# Reshaping an antibody interface against a DUF3247 protein

The starting design was an antibody Fv modelled against a DUF3247 family protein from Xanthomonadaceae. It sat across a target helix, with the light chain at the helix's beginning and the heavy chain along its length and over the neighbouring strands. Every structure and outcome here was computed by structure prediction, and none was measured in an experiment.

Target sequence: MSKYAERVHTDRNKIAELEALVTQLPSEARVALLLEDGRQLRGTVPVQPTVQIFRDAQEQEGVNALLRLDDLADPSHQHHLWLDQVRKVTPLGSF

Starting design: VH: EVQLVQSGAEVKKPGASVKVSCKASGYTFTGYFYHWVRQAPGQGLEWIGGINLKTGSTYYRRKFQGRVTMTADTSTSTVYMELSSLRSEDTAVYYCARDLSSDFFSPWTIAYWGQGTLVTVSS VL: DVQVTQSPSSLSASVGDRVTITCRSSQSLDDSNGDIGLSWYLHKPGKAPQLLIYDASNRESGVPDRFSGSGSGTDFTLTISSLQPEDFATYYCLQSRYLPFTFGQGTKVEIK

Folding the sequences together gives this model.
């Protein structure tokens, strides 16, 4: 069964950026995210994302990653983000 | 020296599954990308996909999506490729290979190869 | 998918000859970092493929200096300056700039 994403990527440089972001988002990390649209979110990563194969609306295959972030101020509020929306990850504490 | 040693030849019937192992030695197993490539009789080389052991991410060529699973066992330094719903056209020699570098910012280059595993699918 | 096409499909040559194999990509393989996602392999029946050239022109460790690679963008060449008896093999180019990674169809080099 095919999975769908808003955007998919096949270019090596973009894939390398996604994989680098994955290494900054281990399970249980507390982070601040700067999104490409300028929003800043703070929260806990319950499960490290992985890059996976998706199709876009034109049925083109490529990769993306789905990130869950449990809001820092209200942990019952879950953010679901495509990892290509994330510009920067900043750690929020030592573990 | 980097070594990749694969499991032995397999004979399967159509509709079955095969799981090929690839044991690494001579270096730190984790942190690399591992490729799987096959060659059917009389055909060229075909990239199947790969697994990034640093992140666990898997990459499958479209024609194999849904039939292939790539996994690893760090305790035995072994990567696996499982191909299900086998057809006669899946008869091939299957190679595992490690990428040249451990760094995602370096170009992907298939550098170190296992000896190959013949998988024969026949009625 | 990015297509890569080798030429010729096969050739016959004598020991000592200069051999040239070309690989053409349907898209540029130069990336923004200055890297080139093209490599060359030698493959003999019953053996694993062997990396010869990576990044279009870099010779892998242990590969004889009679092998050289050149090119950028969409057009690439593997050259064997003086063919030896052990060079009888099939040669493949591989593009690794875009998923999925794609091999050329191969060039079989036969020694006369």
């Amino acid at each position: 069964m095919s999975k769908y994403a808003e955007r998919v990527h096949t270019d090596r440089n973009k894939i390398a950026e996604l994989e680098a972001l994955v290494t900054q988002l281990p399970s249980e990390a507390r982070v601040a995210l700067l999104l490409e649209d300028g929003r800043q979110l703070r929260g806990t990563v319950p499960v490290q994302p992985t890059v996976q194969i998706f199709r876009d609306a034109q049925e083109q295959e490529g990769v993306n990653a789905l990130l869950r972030l449990d809001d820092l101020a209200d942990p019952s509020h879950q953010h679901h983000l495509w990892l290509d929306q994330v510009r920067k990850v900043t750690p929020l504490g030592s573990f | 020296e980097v070594q990749l040693v694969q499991s032995g030849a397999e004979v399967k019937k159509p509709g079955a599954s095969v799981k090929v192992s690839c044991k690494a030695s001579g270096y730190t197993f984790t942190g690399y990308f591992y490729h799987w490539v096959r060659q059917a009789p009389g055909q060229g080389l075909e990239w199947i996909g790969g697994i990034n052991l640093k992140t666990g991410s898997t990459y499958y060529r479209r024609k194999f999506q849904g039939r292939v699973t790539m996994t690893a066992d760090t305790s035995t330094s072994t990567v696996y490729m499982e191909l299900s719903s086998l057809r006669s056209e899946d008869t091939a020699v299957y190679y595992c290979a490690r990428d040249l570098s451990s760094d995602f910012f370096s170009p992907w280059t298939i550098a170190y190869w296992g000896q190959g595993t013949l998988v024969t699918v026949s009625s | 998918d990015v297509q890569v096409t080798q030429s010729p499909s096969s050739l016959s040559a004598s020991v000592g000859d200069r051999v040239t194999i070309t690989c053409r990509s349907s898209q540029s393989l130069d990336d923004s970092n200055g890297d080139i996602g093209l490599s060359w392999y030698l493959h003999k029946p019953g053996k694993a493929p062997q990396l010869l050239i990576y990044d279009a022109s870099n010779r892998e460790s242990g590969v004889p200096d009679r092998f050289s690679g050149s090119g950028s963008g969409t057009d690439f060449t593997l050259t064997i300056s003086s063919l030896q008896p052990e060079d009888f093999a099939t040669y493949y180019c591989l593009q690794s700039r875009y998923l999925p990674f794609t091999f050329g169809q191969g060039t079989k080099v036969e020694i006369k």

Residues are numbered sequentially along each chain, not by an antibody scheme. Heavy Asn52, Thr55, Ser57 and Tyr59 hydrogen-bonded to target Glu19, while heavy Phe104, Phe105 and Trp108 lay against the helix. Light Asp31 and Asp35 formed salt bridges with target Arg12, and light Arg97 formed one with target Asp11.

## 1. Heavy Thr55 and Phe104

The first mutant had valine in place of heavy Thr55 and leucine in place of heavy Phe104. The threonine, in CDR-H2, had hydrogen-bonded to target Glu19 and touched Val22; the phenylalanine, in CDR-H3, had rested on Glu19.

The predicted effect was positive, and both changes were kept. Val55 touched target Glu19 without the hydrogen bond, and Leu104 reached Ala20 as well as Glu19. Heavy Phe105 gained a backbone hydrogen bond to target Arg12, though some CDR-H2 contacts disappeared. Aliphatic side chains may suit this helix face, but neither change was tested alone.

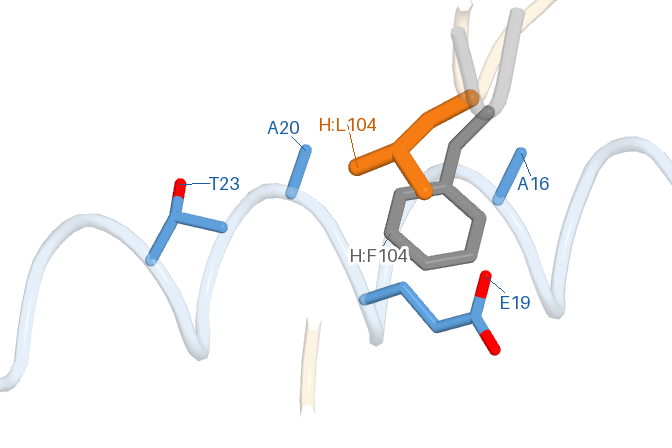
Leucine (orange) in place of heavy Phe104 (gray), with target Ala16, Glu19, Ala20 and Thr23 in blue. Throughout, dashed lines are the polar contacts of just the one model drawn; the text goes by what most predictions agree on, which may be fewer bonds.

## 2. Heavy Leu104 and Phe105

Next came isoleucine in place of heavy Leu104 and serine in place of heavy Phe105. The leucine had touched target Glu19 and Ala20, and the phenylalanine had covered Ala16, Glu17 and Ala20.

This mutant was predicted to bind worse and was dropped. Ile104 kept its neighbours and added target Ala16, but Ser105 only grazed Arg12. Alanines leave a shallow nonpolar patch on a helix, and serine was probably too small to cover it.

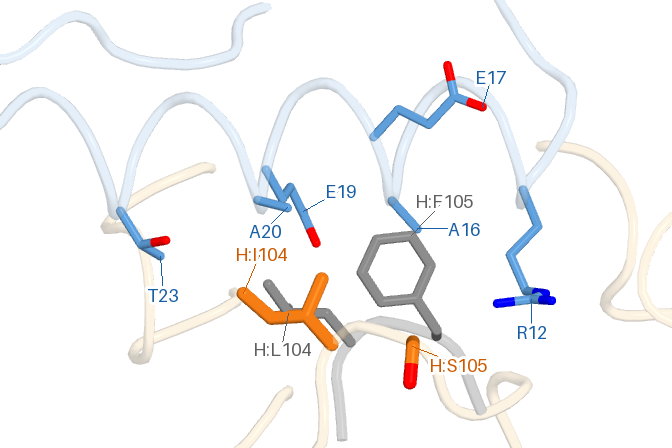
Isoleucine and serine in place of heavy Leu104 and Phe105, near target Arg12, Ala16, Glu17, Glu19 and Ala20.

## 3. Light Asp31 and Phe101

Leucine went in place of both light Asp31 and light Phe101. The aspartate, in CDR-L1, had paired with target Arg12 and touched Asn13; the phenylalanine, in CDR-L3, had made no lasting target contact.

Predicted to bind better, this became the best design so far. Leu31 lay against target Arg12 and Asn13, while Leu101 stayed off the target. The salt bridges from light positions 31 and 35 vanished, but light Ser32 gained a backbone hydrogen bond to target Asn13, and heavy Leu104 took over from Phe105 in bonding to target Arg12. Nonpolar packing along the arginine may have outweighed the charge pairs, although Leu101 could have helped indirectly.

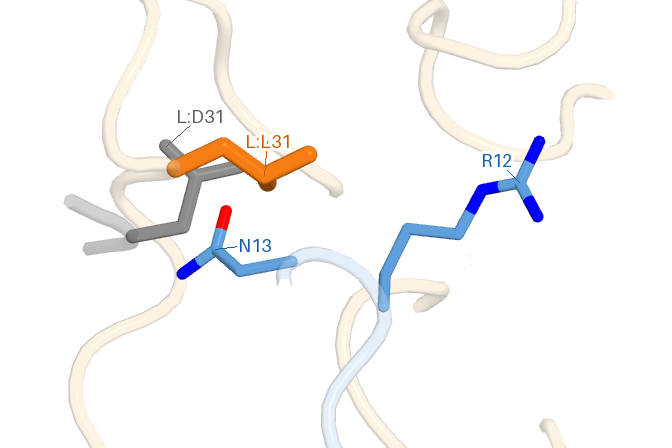
Leucine in place of light Asp31, beside target Arg12 and Asn13.

## 4. Heavy Ser57 and Ser106

This mutant carried alanine in place of heavy Ser57, which had touched target Val51, and proline in place of heavy Ser106, whose backbone had hydrogen-bonded to target Arg12.

The predicted effect was strongly negative, and neither change was kept. The antibody could not be placed reliably, leaving no contacts to interpret. Proline restricts the backbone and, next to heavy Pro107, may have distorted CDR-H3, but this pair alone could not establish that.

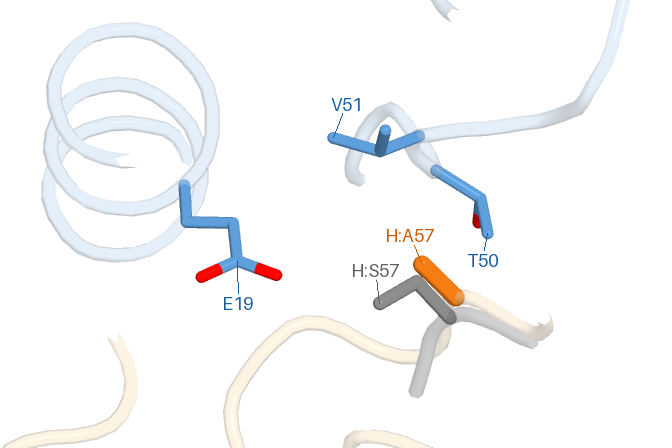
Alanine in place of heavy Ser57, overlaid on the earlier design's pose near target Glu19, Thr50 and Val51.

## 5. Light Arg97 and Tyr98

CDR-L3 received tyrosine in place of light Arg97 and leucine in place of light Tyr98. Both old residues had met target Asp11, the arginine through a salt bridge, and the arginine's backbone had bonded to that of target Arg12.

The mutant was predicted to bind much worse and was set aside. The backbone bond survived and Leu98 touched target Thr10 and Asp11, but the salt bridge was gone. Leaving Asp11 without its charged partner was a likely cost, despite a new bridge between heavy Arg62 and target Glu61.

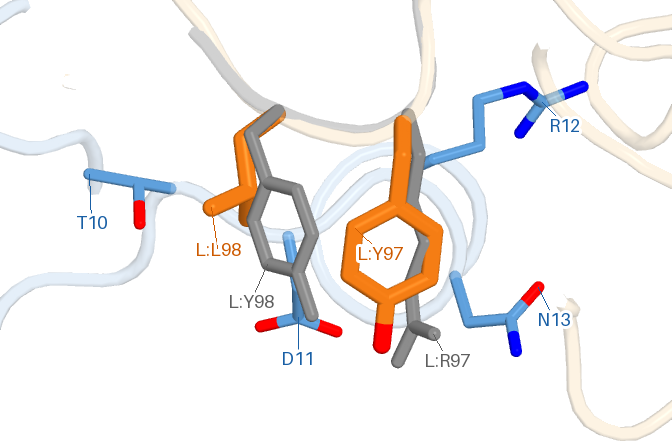
Tyrosine and leucine in place of light Arg97 and Tyr98, with target Thr10, Asp11, Arg12 and Asn13.

## 6. Heavy Asn52 and Ser57

The changes were aspartate in place of heavy Asn52, a hydrogen-bond partner of target Glu19, and arginine in place of heavy Ser57, which had rested on target Val51.

Predicted binding fell sharply, so the best design so far stood. No dependable pose emerged. Aspartate would exchange a hydrogen-bond donor for a negative charge beside the glutamate, and arginine might crowd the site; either could have been responsible.

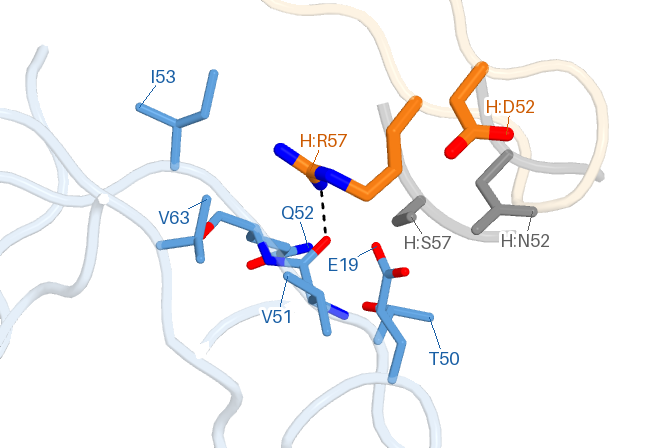
Aspartate and arginine in place of heavy Asn52 and Ser57, near target Glu19, Thr50, Val51 and Ile53.

## 7. Light Leu31 and Arg97

Here threonine stood in place of light Leu31, which had lain against target Arg12 and Asn13, and lysine in place of light Arg97, the partner of target Asp11.

The predicted effect was negative, and the pair was discarded. Thr31 only brushed target Asn13. Lys97 kept the backbone bond to target Arg12 but formed no salt bridge, suggesting that arginine's reach and shape mattered beyond its charge. Reduced packing at position 31 may also have contributed.

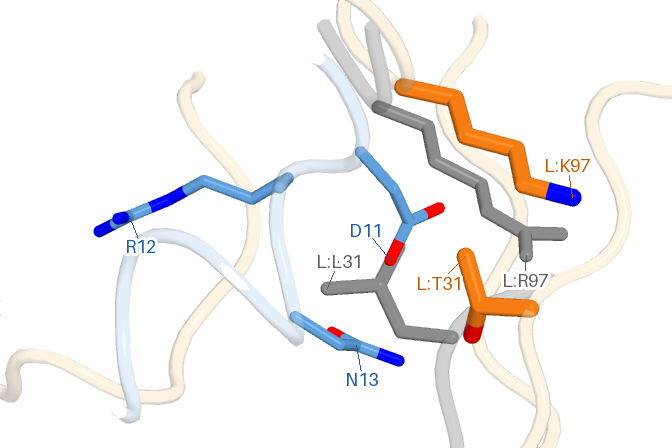
Threonine and lysine in place of light Leu31 and Arg97, beside target Asp11, Arg12 and Asn13.

## 8. Heavy Leu104 and Phe105

This mutant put phenylalanine back in place of heavy Leu104, with tryptophan in place of heavy Phe105. Together the old residues had covered target Ala16, Glu17, Glu19 and Ala20.

Predicted binding was about the same, and the changes were not adopted. Phe104 added contacts with target Ala16 and Thr23, while Trp105 covered the same patch as its predecessor. The helix apparently accepted larger rings without rewarding them.

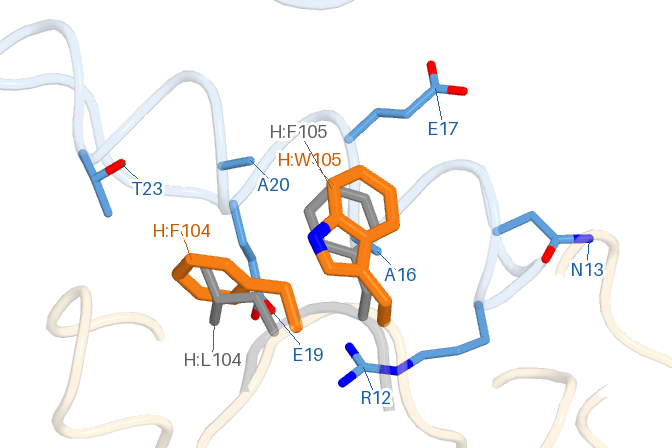
Phenylalanine and tryptophan in place of heavy Leu104 and Phe105, along target Ala16, Glu17, Glu19, Ala20 and Thr23.

## 9. Heavy Gly56 and Ser106

Alanine was tried in place of heavy Gly56, which had skimmed target Thr50, with histidine in place of heavy Ser106, whose backbone had bonded to target Arg12.

The predicted effect was roughly neutral, leaving the best design so far unchanged. Ala56 still skimmed the threonine, and His106 had no persistent target contact. The bond at position 106 therefore seemed dispensable, pointing to loop shape as the likelier problem with the earlier proline.

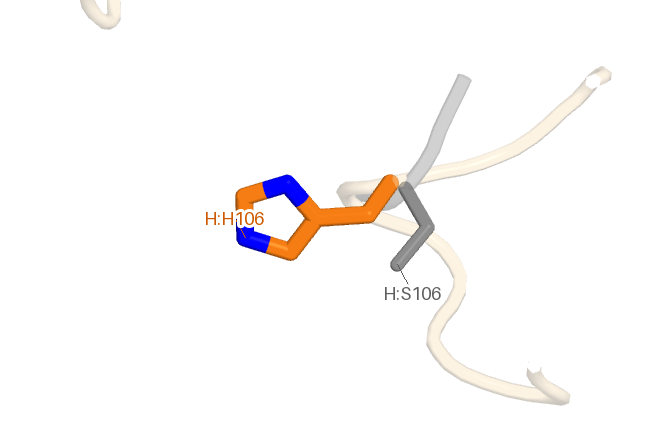
Histidine in place of heavy Ser106, with no target residue near enough to be drawn.

## 10. Heavy Ser57 and Tyr59

CDR-H2 took aspartate in place of heavy Ser57 and asparagine in place of heavy Tyr59. Both old residues had touched target Val51, and the tyrosine had also contacted Ile15 and Val63 and hydrogen-bonded to Glu19.

This pair was predicted to bind far worse and was rejected. Without a trustworthy pose, the explanation rested on chemistry alone: asparagine probably could not span the tyrosine's hydrophobic patch, and aspartate may have repelled target Glu19.

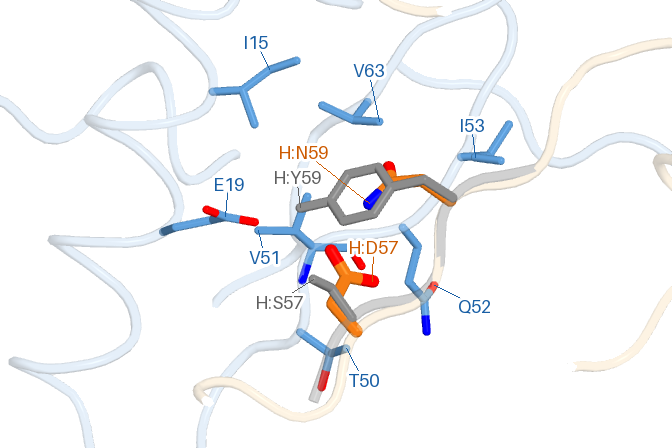
Aspartate and asparagine in place of heavy Ser57 and Tyr59, overlaid on the earlier design's pose near target Ile15, Glu19, Val51 and Val63.

## 11. Heavy Ser57 and light Leu99

Glutamine in place of heavy Ser57 was combined with phenylalanine in place of light Leu99. The serine had touched target Val51; the leucine had contacted target Thr10 and Ile15, with a backbone bond to Thr10.

A strongly negative predicted effect ruled the mutant out. Gln57 touched target Thr50 and hydrogen-bonded to the Val51 backbone. Phe99 held on to target Thr10 but met Ile53 instead of Ile15. Despite the new contacts, either larger side chain may have fitted poorly.

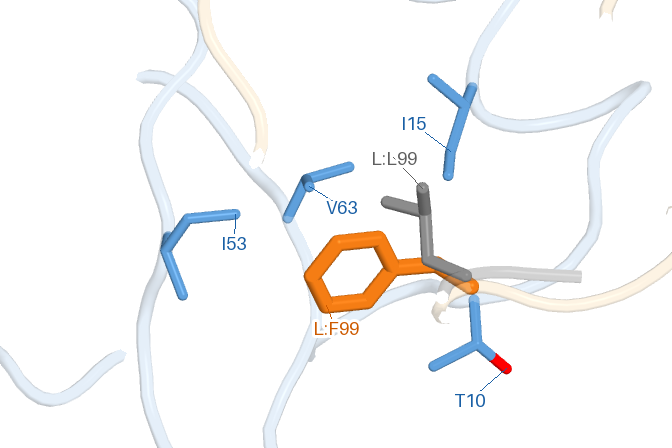
Phenylalanine in place of light Leu99, among target Thr10, Ile15, Ile53 and Val63.

## 12. Heavy Ser57 and light Gly37

This mutant had alanine in place of heavy Ser57, the neighbour of target Val51, and serine in place of light Gly37, a CDR-L1 residue without a regular target contact.

It was predicted to bind better, and both changes were carried forward. Ala57 only lightly met target Glu19 and Val51, and Ser37 made no consistent contact, so the contacts did not explain the gain. Alanine's acceptability here did cast further suspicion on the proline in mutant 4.

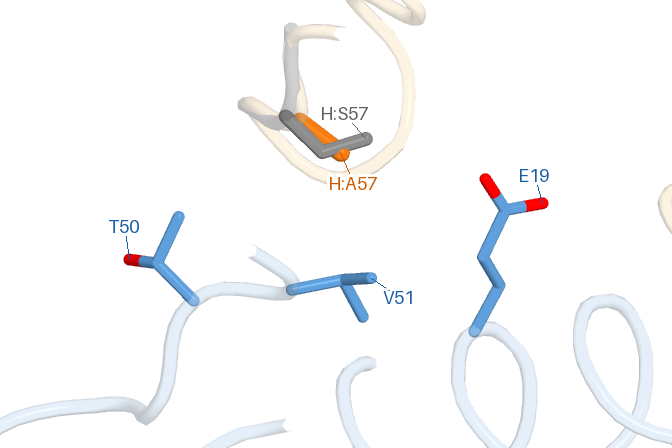
Alanine in place of heavy Ser57, near target Glu19, Thr50 and Val51.

## 13. Heavy Ala57 and light Leu99

Valine went in place of heavy Ala57, which had grazed target Glu19 and Val51, and phenylalanine in place of light Leu99, which had sat against target Thr10 and Ile15.

The predicted effect was large and negative, and neither change stayed. Val57 settled against target Val51, and Phe99 again traded target Ile15 for Ile53. The repetition implicated the phenylalanine, although both mutants containing it also enlarged heavy position 57.

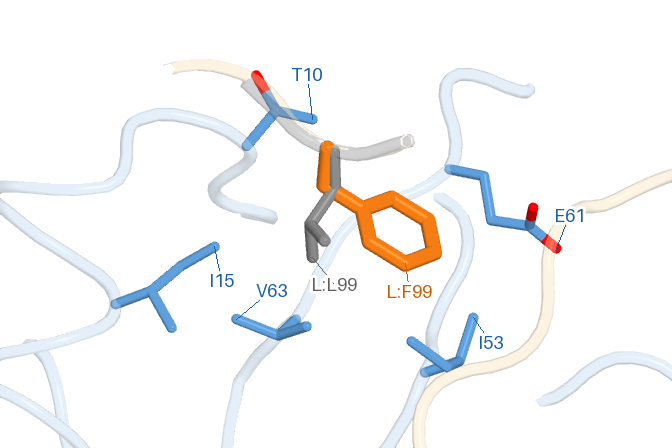
Phenylalanine in place of light Leu99, with target Thr10, Ile15, Ile53, Glu61 and Val63.

## 14. Heavy Pro107 and light Ser32

The changes were tryptophan in place of heavy Pro107 and tyrosine in place of light Ser32. The proline had scarcely reached target Arg12, whereas the serine had hydrogen-bonded to target Asn13 through both backbone and side chain.

Predicted to bind much worse, the mutant was abandoned. Trp107 touched target Ile15 and bonded through its backbone to Arg12, but Tyr32 merely rested on Asn13. The pose shifted, and several heavy-chain contacts were lost. The added bulk may have displaced the antibody, with the missing Asn13 bonds a further cost.

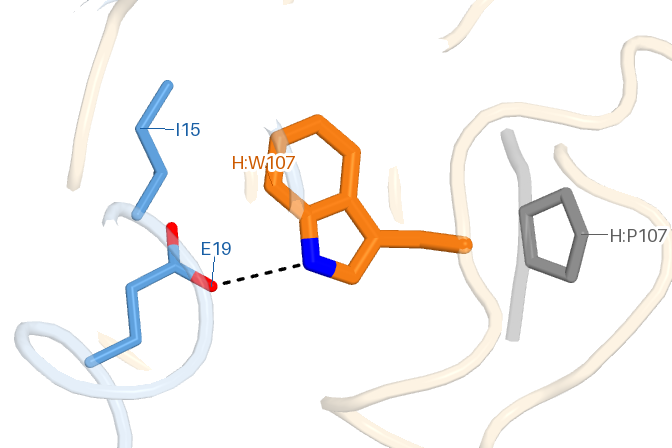
Tryptophan in place of heavy Pro107 near target Ile15 and Glu19, with the old antibody overlaid on the new pose.

## 15. Heavy Phe105 and light Leu31

Lysine was put in place of heavy Phe105, which had covered target Ala16, Glu17 and Ala20, and aspartate in place of light Leu31, which had leaned on target Arg12.

The predicted effect was negative, so neither change was retained. Asp31 recovered its salt bridge to target Arg12 and hydrogen-bonded to Asn13. Lys105 made a backbone bond to target Arg12 but left the alanine patch uncovered. The polar gains probably did not repay the lost nonpolar packing.

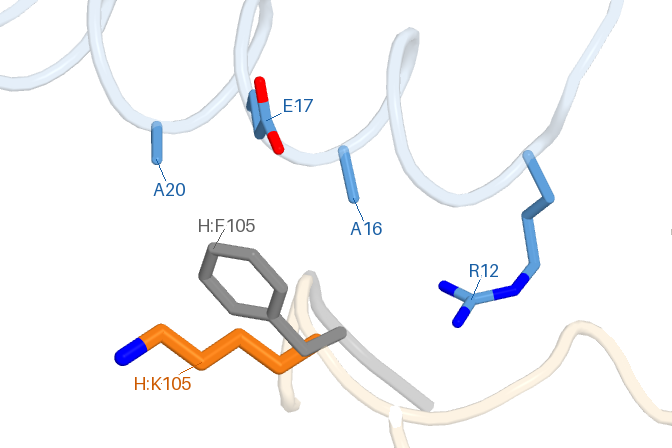
Lysine in place of heavy Phe105, near target Arg12, Ala16, Glu17 and Ala20.

## The resulting design

Mutant 12 was the best overall, with a confidently modelled interface, and was predicted to bind far better than the start. It had acquired heavy Val55, Ala57 and Leu104 and light Leu31, Ser37 and Leu101.

Final design: VH: EVQLVQSGAEVKKPGASVKVSCKASGYTFTGYFYHWVRQAPGQGLEWIGGINLKVGATYYRRKFQGRVTMTADTSTSTVYMELSSLRSEDTAVYYCARDLSSDLFSPWTIAYWGQGTLVTVSS VL: DVQVTQSPSSLSASVGDRVTITCRSSQSLDLSNGDISLSWYLHKPGKAPQLLIYDASNRESGVPDRFSGSGSGTDFTLTISSLQPEDFATYYCLQSRYLPLTFGQGTKVEIK

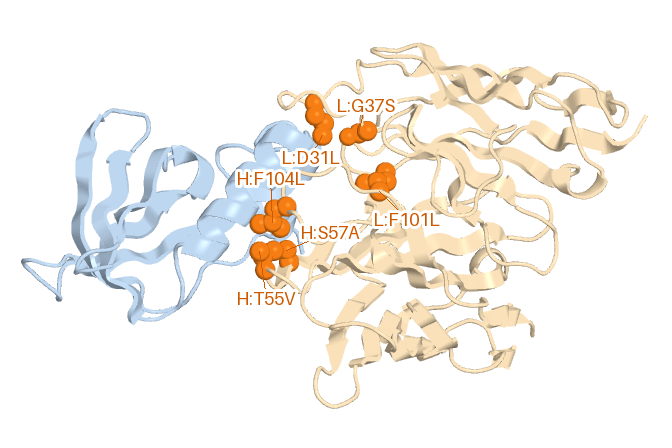
The whole final complex, with the target pale blue, the antibody pale orange and side chains that differ from the start as orange spheres.

## What this target wants from a binder

Because changes came in pairs, preferences at single positions remain inferences. Along the target helix, the predictions favored nonpolar cover: valine at heavy 55, leucine or phenylalanine at heavy 104, an aromatic ring at heavy 105 over target Ala16 and Ala20, and leucine at light 31 against target Arg12. Target Ile15 was held by light Leu99, heavy Tyr59 and the unvaried heavy Trp108.

They also favored keeping specific polar partners: heavy Asn52 and Tyr59 for target Glu19, light Arg97 for target Asp11, and light Ser32 for target Asn13. Heavy 57 did best when small and uncharged.

The predictions argued against acidic residues near target Glu19, serine or lysine at heavy 105, proline at heavy 106, and bulky rings at light 32, light 99 or heavy 107. Overall they favored side chains that fitted the existing pose, and extra contacts alone did not ensure better predicted binding.